# Recognition of a DUF4286 Family Protein by a Minibinder

The edge of a beta sheet poses a mixed chemical problem. Its backbone offers hydrogen bonds in fixed directions, while its side chains can set oily surfaces beside charges that are costly to remove from water. An 87-residue minibinder faced such a site on a DUF4286 family protein from Bacteroidota.

Target sequence: MIIYNVTVKIDNSVHDEWLEWMKEVHIPDVMATGLFIDSKICKVVVDDDDGGTYSIQYTANSMDDYNKYQKEFAAKLQEEHTTKYKDKFVAFRTIMVVSKEFKL

Starting binder sequence: SRNFTPAERHEAATALAWLIAAAAFSGKYDLKGFLGKQSKASQEFIEEILKSGMSAKELKKLMKENGVDLEIKDDVLDRILDELRKQ

This is the structural model for those sequences.
Amino acid sequence: MIIYNVTVKIDNSVHDEWLEWMKEVHIPDVMATGLFIDSKICKVVVDDDDGGTYSIQYTANSMDDYNKYQKEFAAKLQEEHTTKYKDKFVAFRTIMVVSKEFKL
Amino acid sequence: SRNFTPAERHEAATALAWLIAAAAFSGKYDLKGFLGKQSKASQEFIEEILKSGMSAKELKKLMKENGVDLEIKDDVLDRILDELRKQ
Repeated sequence: MIIYNVTVKIDNSVHDEWLEWMKEVHIPDVMATGLFIDSKICKVVVDDDDGGTYSIQYTANSMDDYNKYQKEFAAKLQEEHTTKYKDKFVAFRTIMVVSKEFKL
Repeated sequence: SRNFTPAERHEAATALAWLIAAAAFSGKYDLKGFLGKQSKASQEFIEEILKSGMSAKELKKLMKENGVDLEIKDDVLDRILDELRKQ
């Protein structure tokens, strides 16, 4: 099981609009590809963040599903975000393999 | 420079991405405070990058090779690096 994490720092000038668009449009479009089984958008808690830093985590069943997302969808969906929020964000992406899941 | 393990390079690249994101849209950022919270390996790696004079384009390639895909315009990243290098 794979976690695809996208960390975004968004400029304050567009924060509320960006967050609404992420929740209502962009994340649903990523989920509509059928390659992720769930997602979360989380505000990162940091002391010196006068803007907004968010972690968007997508869970894929396999590396193959993640690789298909990257090959077939990622460029278009990322371009939609970049075109809309040009020069108003920094993002970075990391991929994690779930080693073990613990539940109470 | 020293040899870094793949795990050390990934950790350091991740820390550097956080530094860049935290420094973005800020006037001045406390680099010394940030580095003090990092592992020794990550501190050494980041310091080598800042000392090297590496360009934004070269840095993004290096970070991607170490598992971190950084999305920021080259000219914006160059300005962040220049500010950090002054410290």

All structures and binding effects described here were computed, not measured.

At the start, binder D69 and E71 paired through their backbones with target R93 and A91. The binder's first helix lay against target F92, and the following loop reached target K9. Each candidate was made from, and compared with, the best design so far, called the parent sequence. All edits were in the binder.

## A to L at position 22, E to S at position 71

Helical A22 grazed target K9. Besides its backbone pairing, strand residue E71 touched target F89 and A91, hydrogen-bonded to T82 and formed a salt bridge with R93. Leucine and serine at these sites were predicted to be neutral for binding, and the parent sequence stayed.

L22 met target D49, while S71 kept the pairing and hydrogen-bonded to target R93. The salt bridge appeared replaceable.

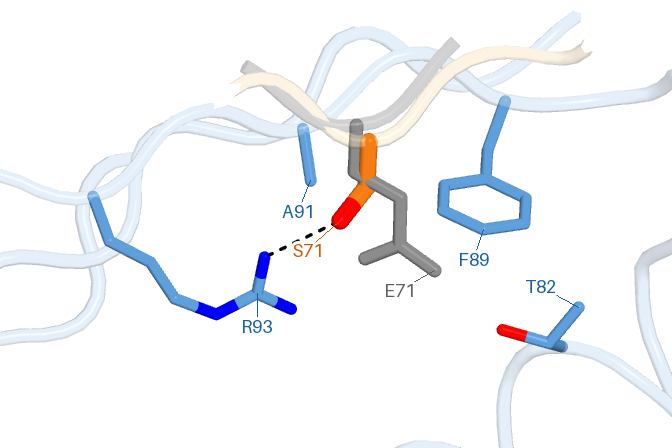
E to S at position 71, with the old side chain gray, the new one orange and target T82, F89, A91 and R93 blue. In every panel, a dashed line is a polar contact in that particular model; a bond that most other predictions lack is treated as absent in the text.

## L to I at position 70, E to H at position 71

In the strand, L70 brushed target V90, A91 and F92, and E71 held target T82 and R93. As far as modelled binding went, the isoleucine and histidine pair was neutral, and it was not kept.

I70 rested on target V90 and F92. H71 retained the backbone pairing but lost both polar side-chain links, so gains and losses may have cancelled.

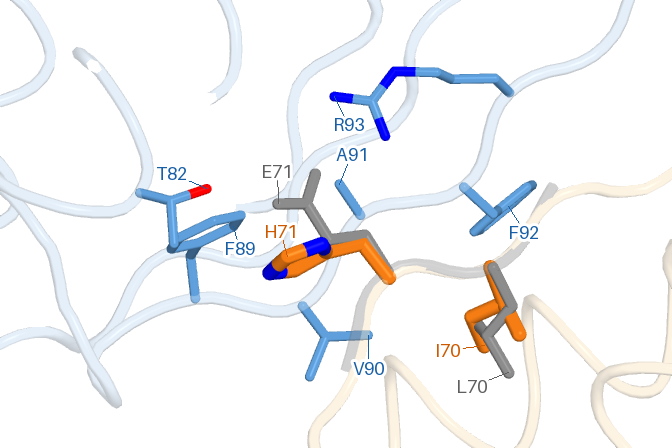
E to H at position 71 and L to I at position 70, near target T82 and F89 through R93.

## E to A at position 11

E11, in the first helix, had no lasting target contact. The alanine candidate was expected to bind on par with the parent sequence and was set aside. A11 made no steady contact either, which probably explained the indifference.

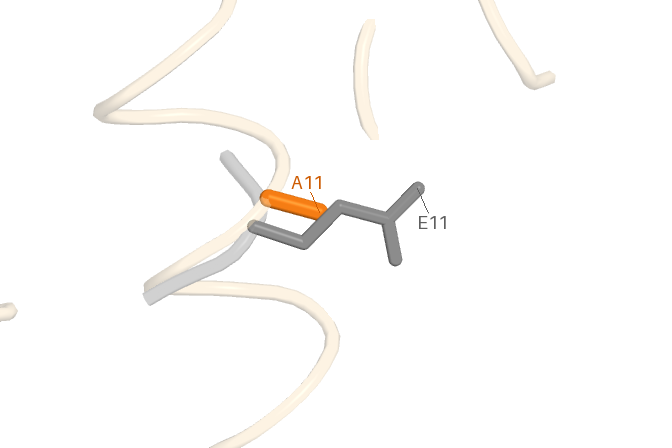
E to A at position 11, with no target residue near enough to draw.

## F to Y at position 25, I to W at position 72

Loop residue F25 lay against target K9, D11, K88 and F89, and I72, just past the strand, against target V90. With tyrosine and tryptophan in their places, much predicted affinity was lost, and both edits were dropped.

The candidate could not be placed reliably on the target. Added bulk may have disrupted the fit, but neither edit could be singled out.

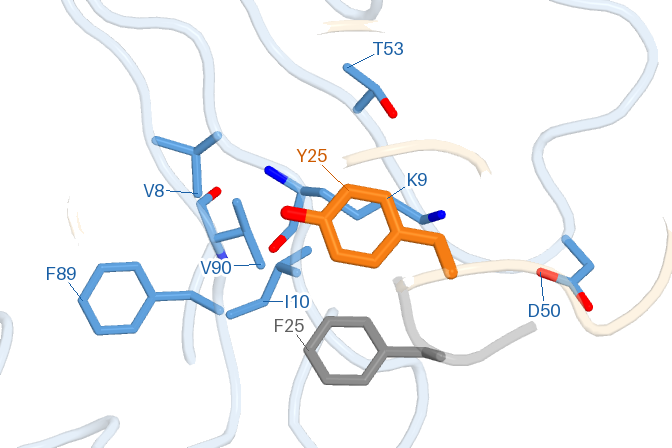
F to Y at position 25, overlaid on the parent's pose, near target V8, K9, I10, D50, T53, F89 and V90.

## W to S at position 18, S to H at position 26

Helical W18 covered target T7, V44, T53 and F92, while loop residue S26 skimmed target D50. In the model, the serine and histidine candidate engaged the target about as strongly as the parent sequence, which stayed.

S18 only grazed target F92, and H26 leaned on target D50. Binder A21 traded its backbone hydrogen bond to target K9 for packing against K9 and V90. Either the indole contributed little or these contacts compensated.

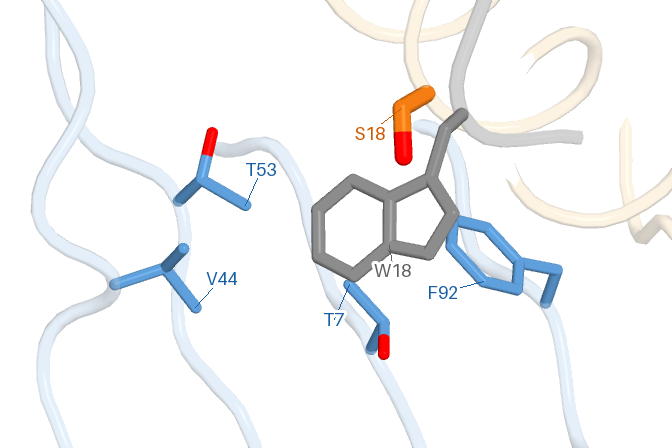
W to S at position 18, beside target T7, V44, T53 and F92.

## T to V at position 14, W to Q at position 18

T14 had no steady target contact, whereas W18, a helical turn away, spanned target T7, V44, T53 and F92. Valine and glutamine together were predicted to benefit binding, and this candidate became the parent sequence.

V14 lightly touched target F92 and T94, and Q18 brushed F92. Binder A21 again exchanged its hydrogen bond to target K9 for packing. The helix may have seated better, though these light contacts did not clearly explain the gain, and neither edit was tested alone.

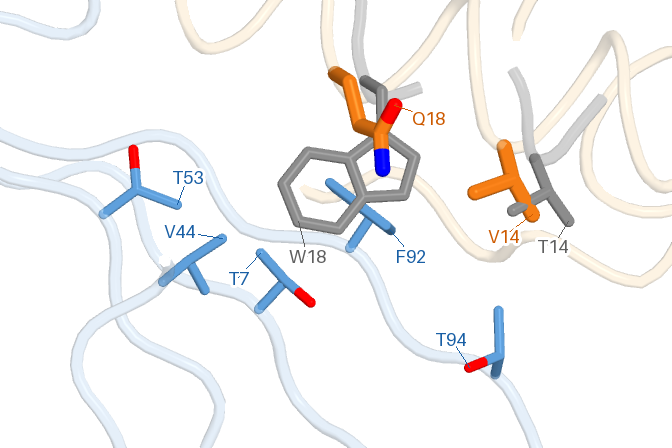
W to Q at position 18 and T to V at position 14, with target T7, V44, T53, F92 and T94.

## D to Q at position 69

Strand residue D69 paired with the backbone of target R93. For predicted binding, glutamine was neutral, and it was not adopted. Q69 made the same main-chain bond, which presumably depended little on the side chain.

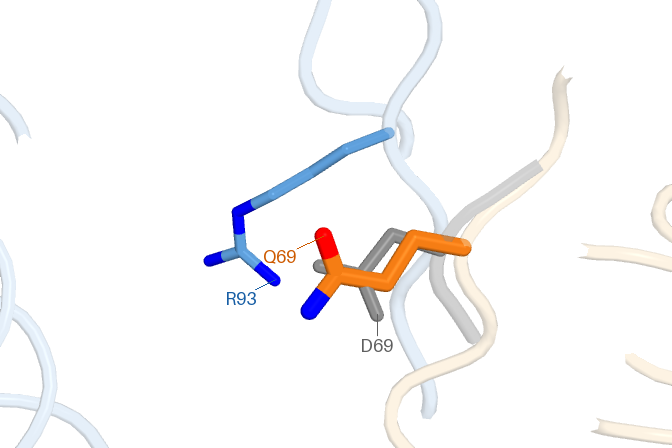
D to Q at position 69, opposite target R93.

## G to N at position 67, D to E at position 69

Loop residue G67 skirted target R93 and T94, and D69 paired with R93. With asparagine and glutamate, binding was expected to match that of the parent sequence, which was retained.

Both new residues repeated the old contacts, consistent with an unchanged strand. Elsewhere, binder A24 gained packing against target V90 as binder A21 lost it against target K9.

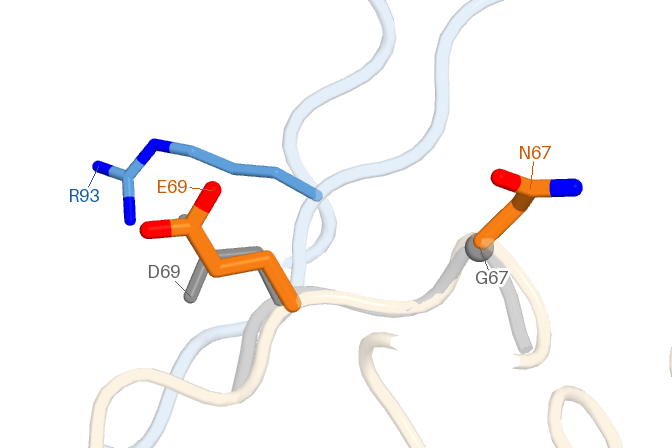
D to E at position 69 and G to N at position 67, near target R93.

## F to E at position 25, D to N at position 69

F25 now touched target K9, D11, D87, K88 and F89, while D69 paired with target R93. The edits to glutamate and asparagine cost a great deal of computed affinity and were discarded.

N69 kept the pairing. E25 formed a salt bridge with target K9 but lost the ring's other partners and sat near the like charge of target D50. Since position 69 had accepted similar polar residues, position 25 was the likelier cause.

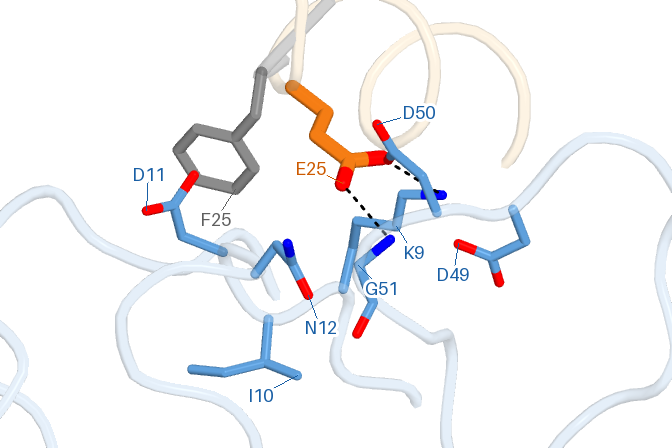
F to E at position 25, among target K9 through N12 and D49 through G51.

## D to I at position 69, E to M at position 71

Both acidic residues paired with the target strand, and the E71 side chain held target T82 and R93. The isoleucine and methionine candidate was modelled to engage far less strongly than the parent sequence and was dropped.

The backbone bonds survived, with I69 against target R93 and M71 against target Q78, A91, F92 and R93. Losing the salt bridge had been tolerated earlier, so the harm perhaps came from removing both acids and flanking the arginine with nonpolar groups.

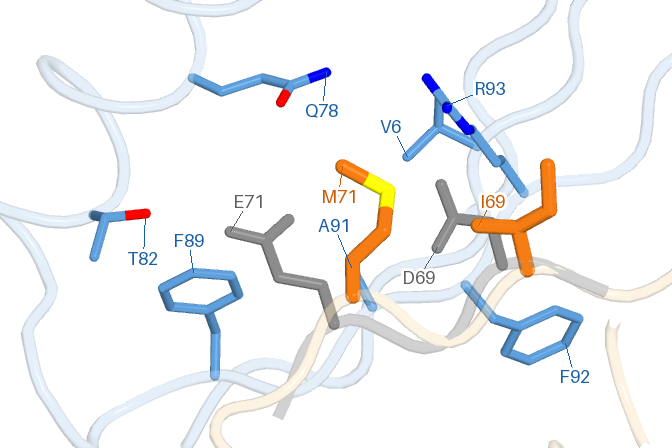
E to M at position 71 and D to I at position 69, with target residues including Q78, T82, A91 and R93.

## F to Y at position 25, Y to R at position 29

F25 contacted target K9, D11 and D87 through F89, and loop residue Y29 just reached target D48. Tyrosine and arginine were predicted to be detrimental to binding, so the parent sequence stayed.

Y25 lay along target D87 through V90, having left K9 and D11. R29 hydrogen-bonded to the backbone of target D48 but approached the positive K9. The displaced ring, charge repulsion or both could have been responsible.

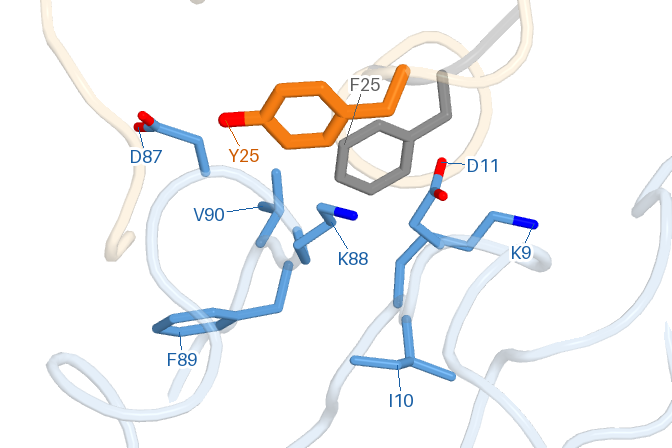
F to Y at position 25, with target K9 through D11 and D87 through V90.

## G to Y at position 67, L to M at position 70

G67 lightly touched target R93 and T94, as L70 did target V90 through F92. In terms of computed binding, tyrosine and methionine were neutral, and neither was kept.

Both stayed in marginal contact. Binder A21, A22 and A24 gained backbone hydrogen bonds to target K9 while A21 lost its packing there, apparently for no net benefit.

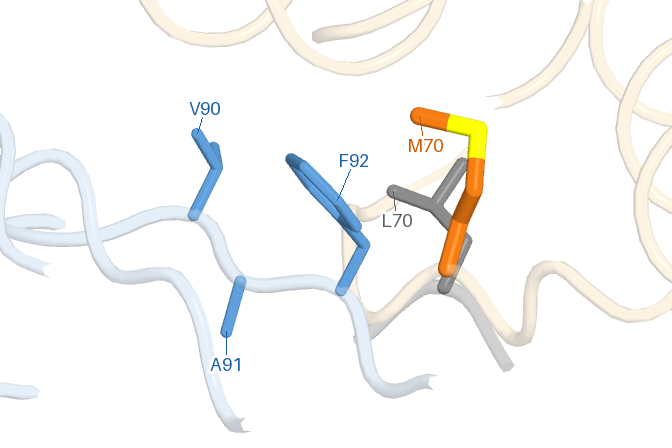
L to M at position 70, beside target V90, A91 and F92.

## V to I at position 68

V68, just before the strand, rested on target F92. The isoleucine candidate was expected to bind far more weakly than the parent sequence and was discarded.

I68 touched target F92 and T94, binder L70 settled onto target F92, and binder A21 switched from packing to a backbone hydrogen bond with target K9. These contacts did not explain so large a loss, although the extra carbon may have strained a close fit.

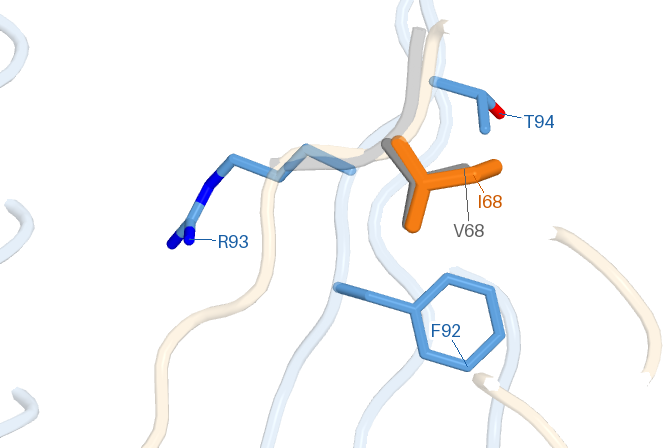
V to I at position 68, with target F92, R93 and T94.

## A to L at position 13, Q to K at position 43

Neither A13 in the first helix nor Q43 in the third touched the target steadily. With leucine and lysine, predicted affinity was neither gained nor lost, and the parent sequence stayed.

Both new residues remained off the interface, the probable reason. A new contact between binder H10 and target T94 brought no evident advantage.

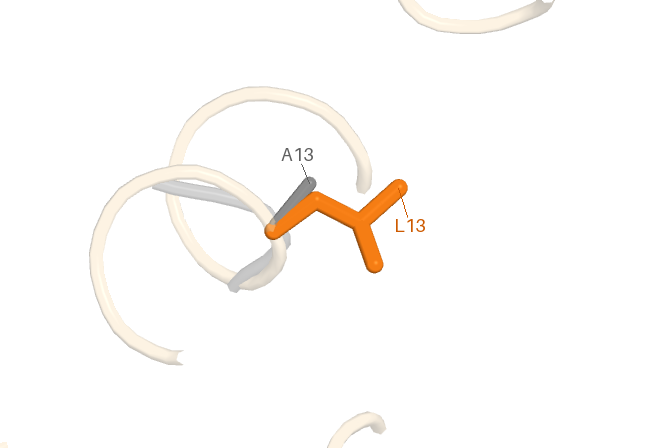
A to L at position 13, with no target residue within drawing distance.

## A to L at position 21

A21, late in the first helix, packed only against target K9. In the model, the leucine candidate engaged the target more strongly than the parent sequence and replaced it.

L21 reached target T7, V8 and K9 on one strand and V90, A91 and F92 on another, and made a backbone hydrogen bond to K9. Binder A24 also met target V90. Leucine probably filled space that alanine had left open, burying nonpolar surface across both strands.

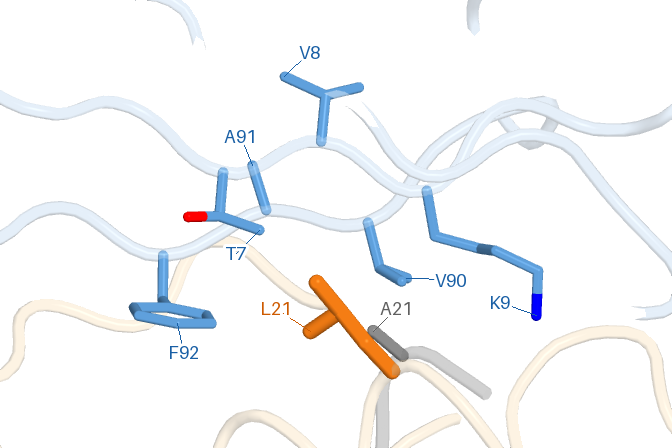
A to L at position 21, against target T7 through K9 and V90 through F92.

## F to V at position 25, Y to F at position 29

F25 lay among target K9, D11, K88 and F89, and Y29 grazed target D48. Valine and phenylalanine were predicted to be strongly detrimental and were not kept.

V25 touched only target K9, F29 had no steady contact, and binder L21 lost its hydrogen bond. Valine was probably too short to replace the ring, though its effect was not isolated.

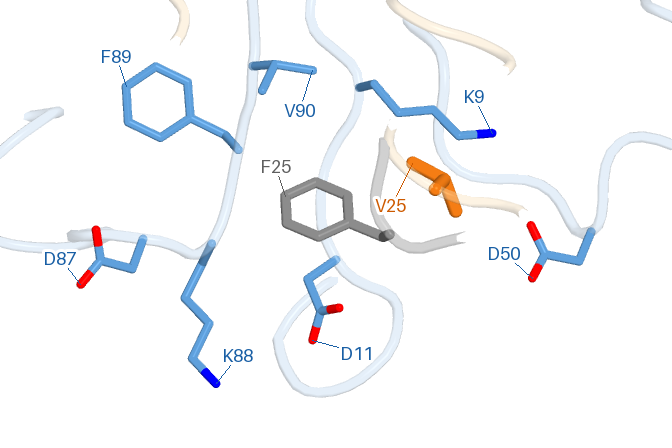
F to V at position 25, with target K9, D11, D50 and D87 through V90.

## G to N at position 67

G67 made glancing contact with target R93 and T94. As far as predicted binding went, asparagine was neutral, and the parent sequence stayed. N67 touched the same residues just as lightly, suggesting that its side chain added little.

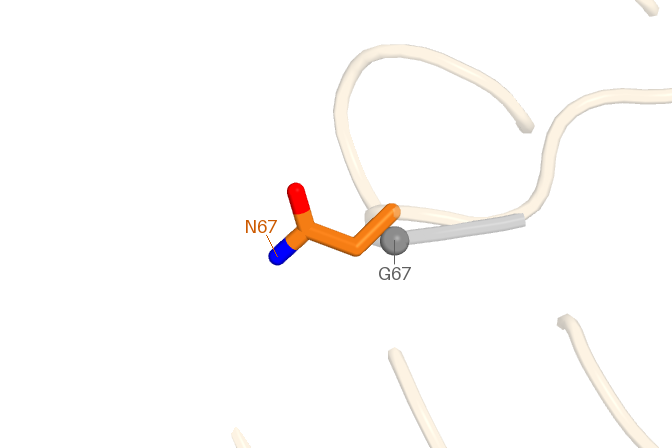
G to N at position 67, with no target residue close enough to show.

## What the target wants from a binder

The best design carried T to V at position 14, W to Q at position 18 and A to L at position 21. It was predicted to bind far better than the starting design, with a confidently modelled interface.

Final binder sequence: SRNFTPAERHEAAVALAQLILAAAFSGKYDLKGFLGKQSKASQEFIEEILKSGMSAKELKKLMKENGVDLEIKDDVLDRILDELRKQ

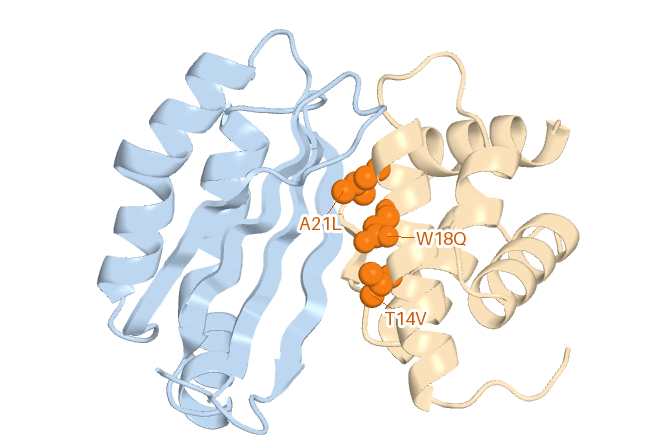
The final complex, with the target pale blue, the binder pale orange and the changed side chains as orange spheres.

The predictions favored a nonpolar center beside a paired strand. Binder L21 bridged two target strands, while binder A17, Q18 and V68 gathered around target F92, and binder A24 and I72 covered target V90. Size had to suit the position: leucine surpassed alanine at 21, valine far surpassed isoleucine at 68, and V14 with Q18 was preferred to threonine with tryptophan.

They also favored keeping phenylalanine at binder position 25, against target K9, D11, K88 and F89. Every candidate with tyrosine, glutamate or valine there fared worse, although each carried a second edit.

Binder positions 69 and 71 supplied backbone bonds to target R93 and A91 and accepted several polar side chains. Nearby, binder K73 formed a salt bridge with target D87 whose worth went untested. The predictions argued against making 69 and 71 both nonpolar, enlarging V68 or replacing F25, and showed no reward for the edits that lay away from the interface.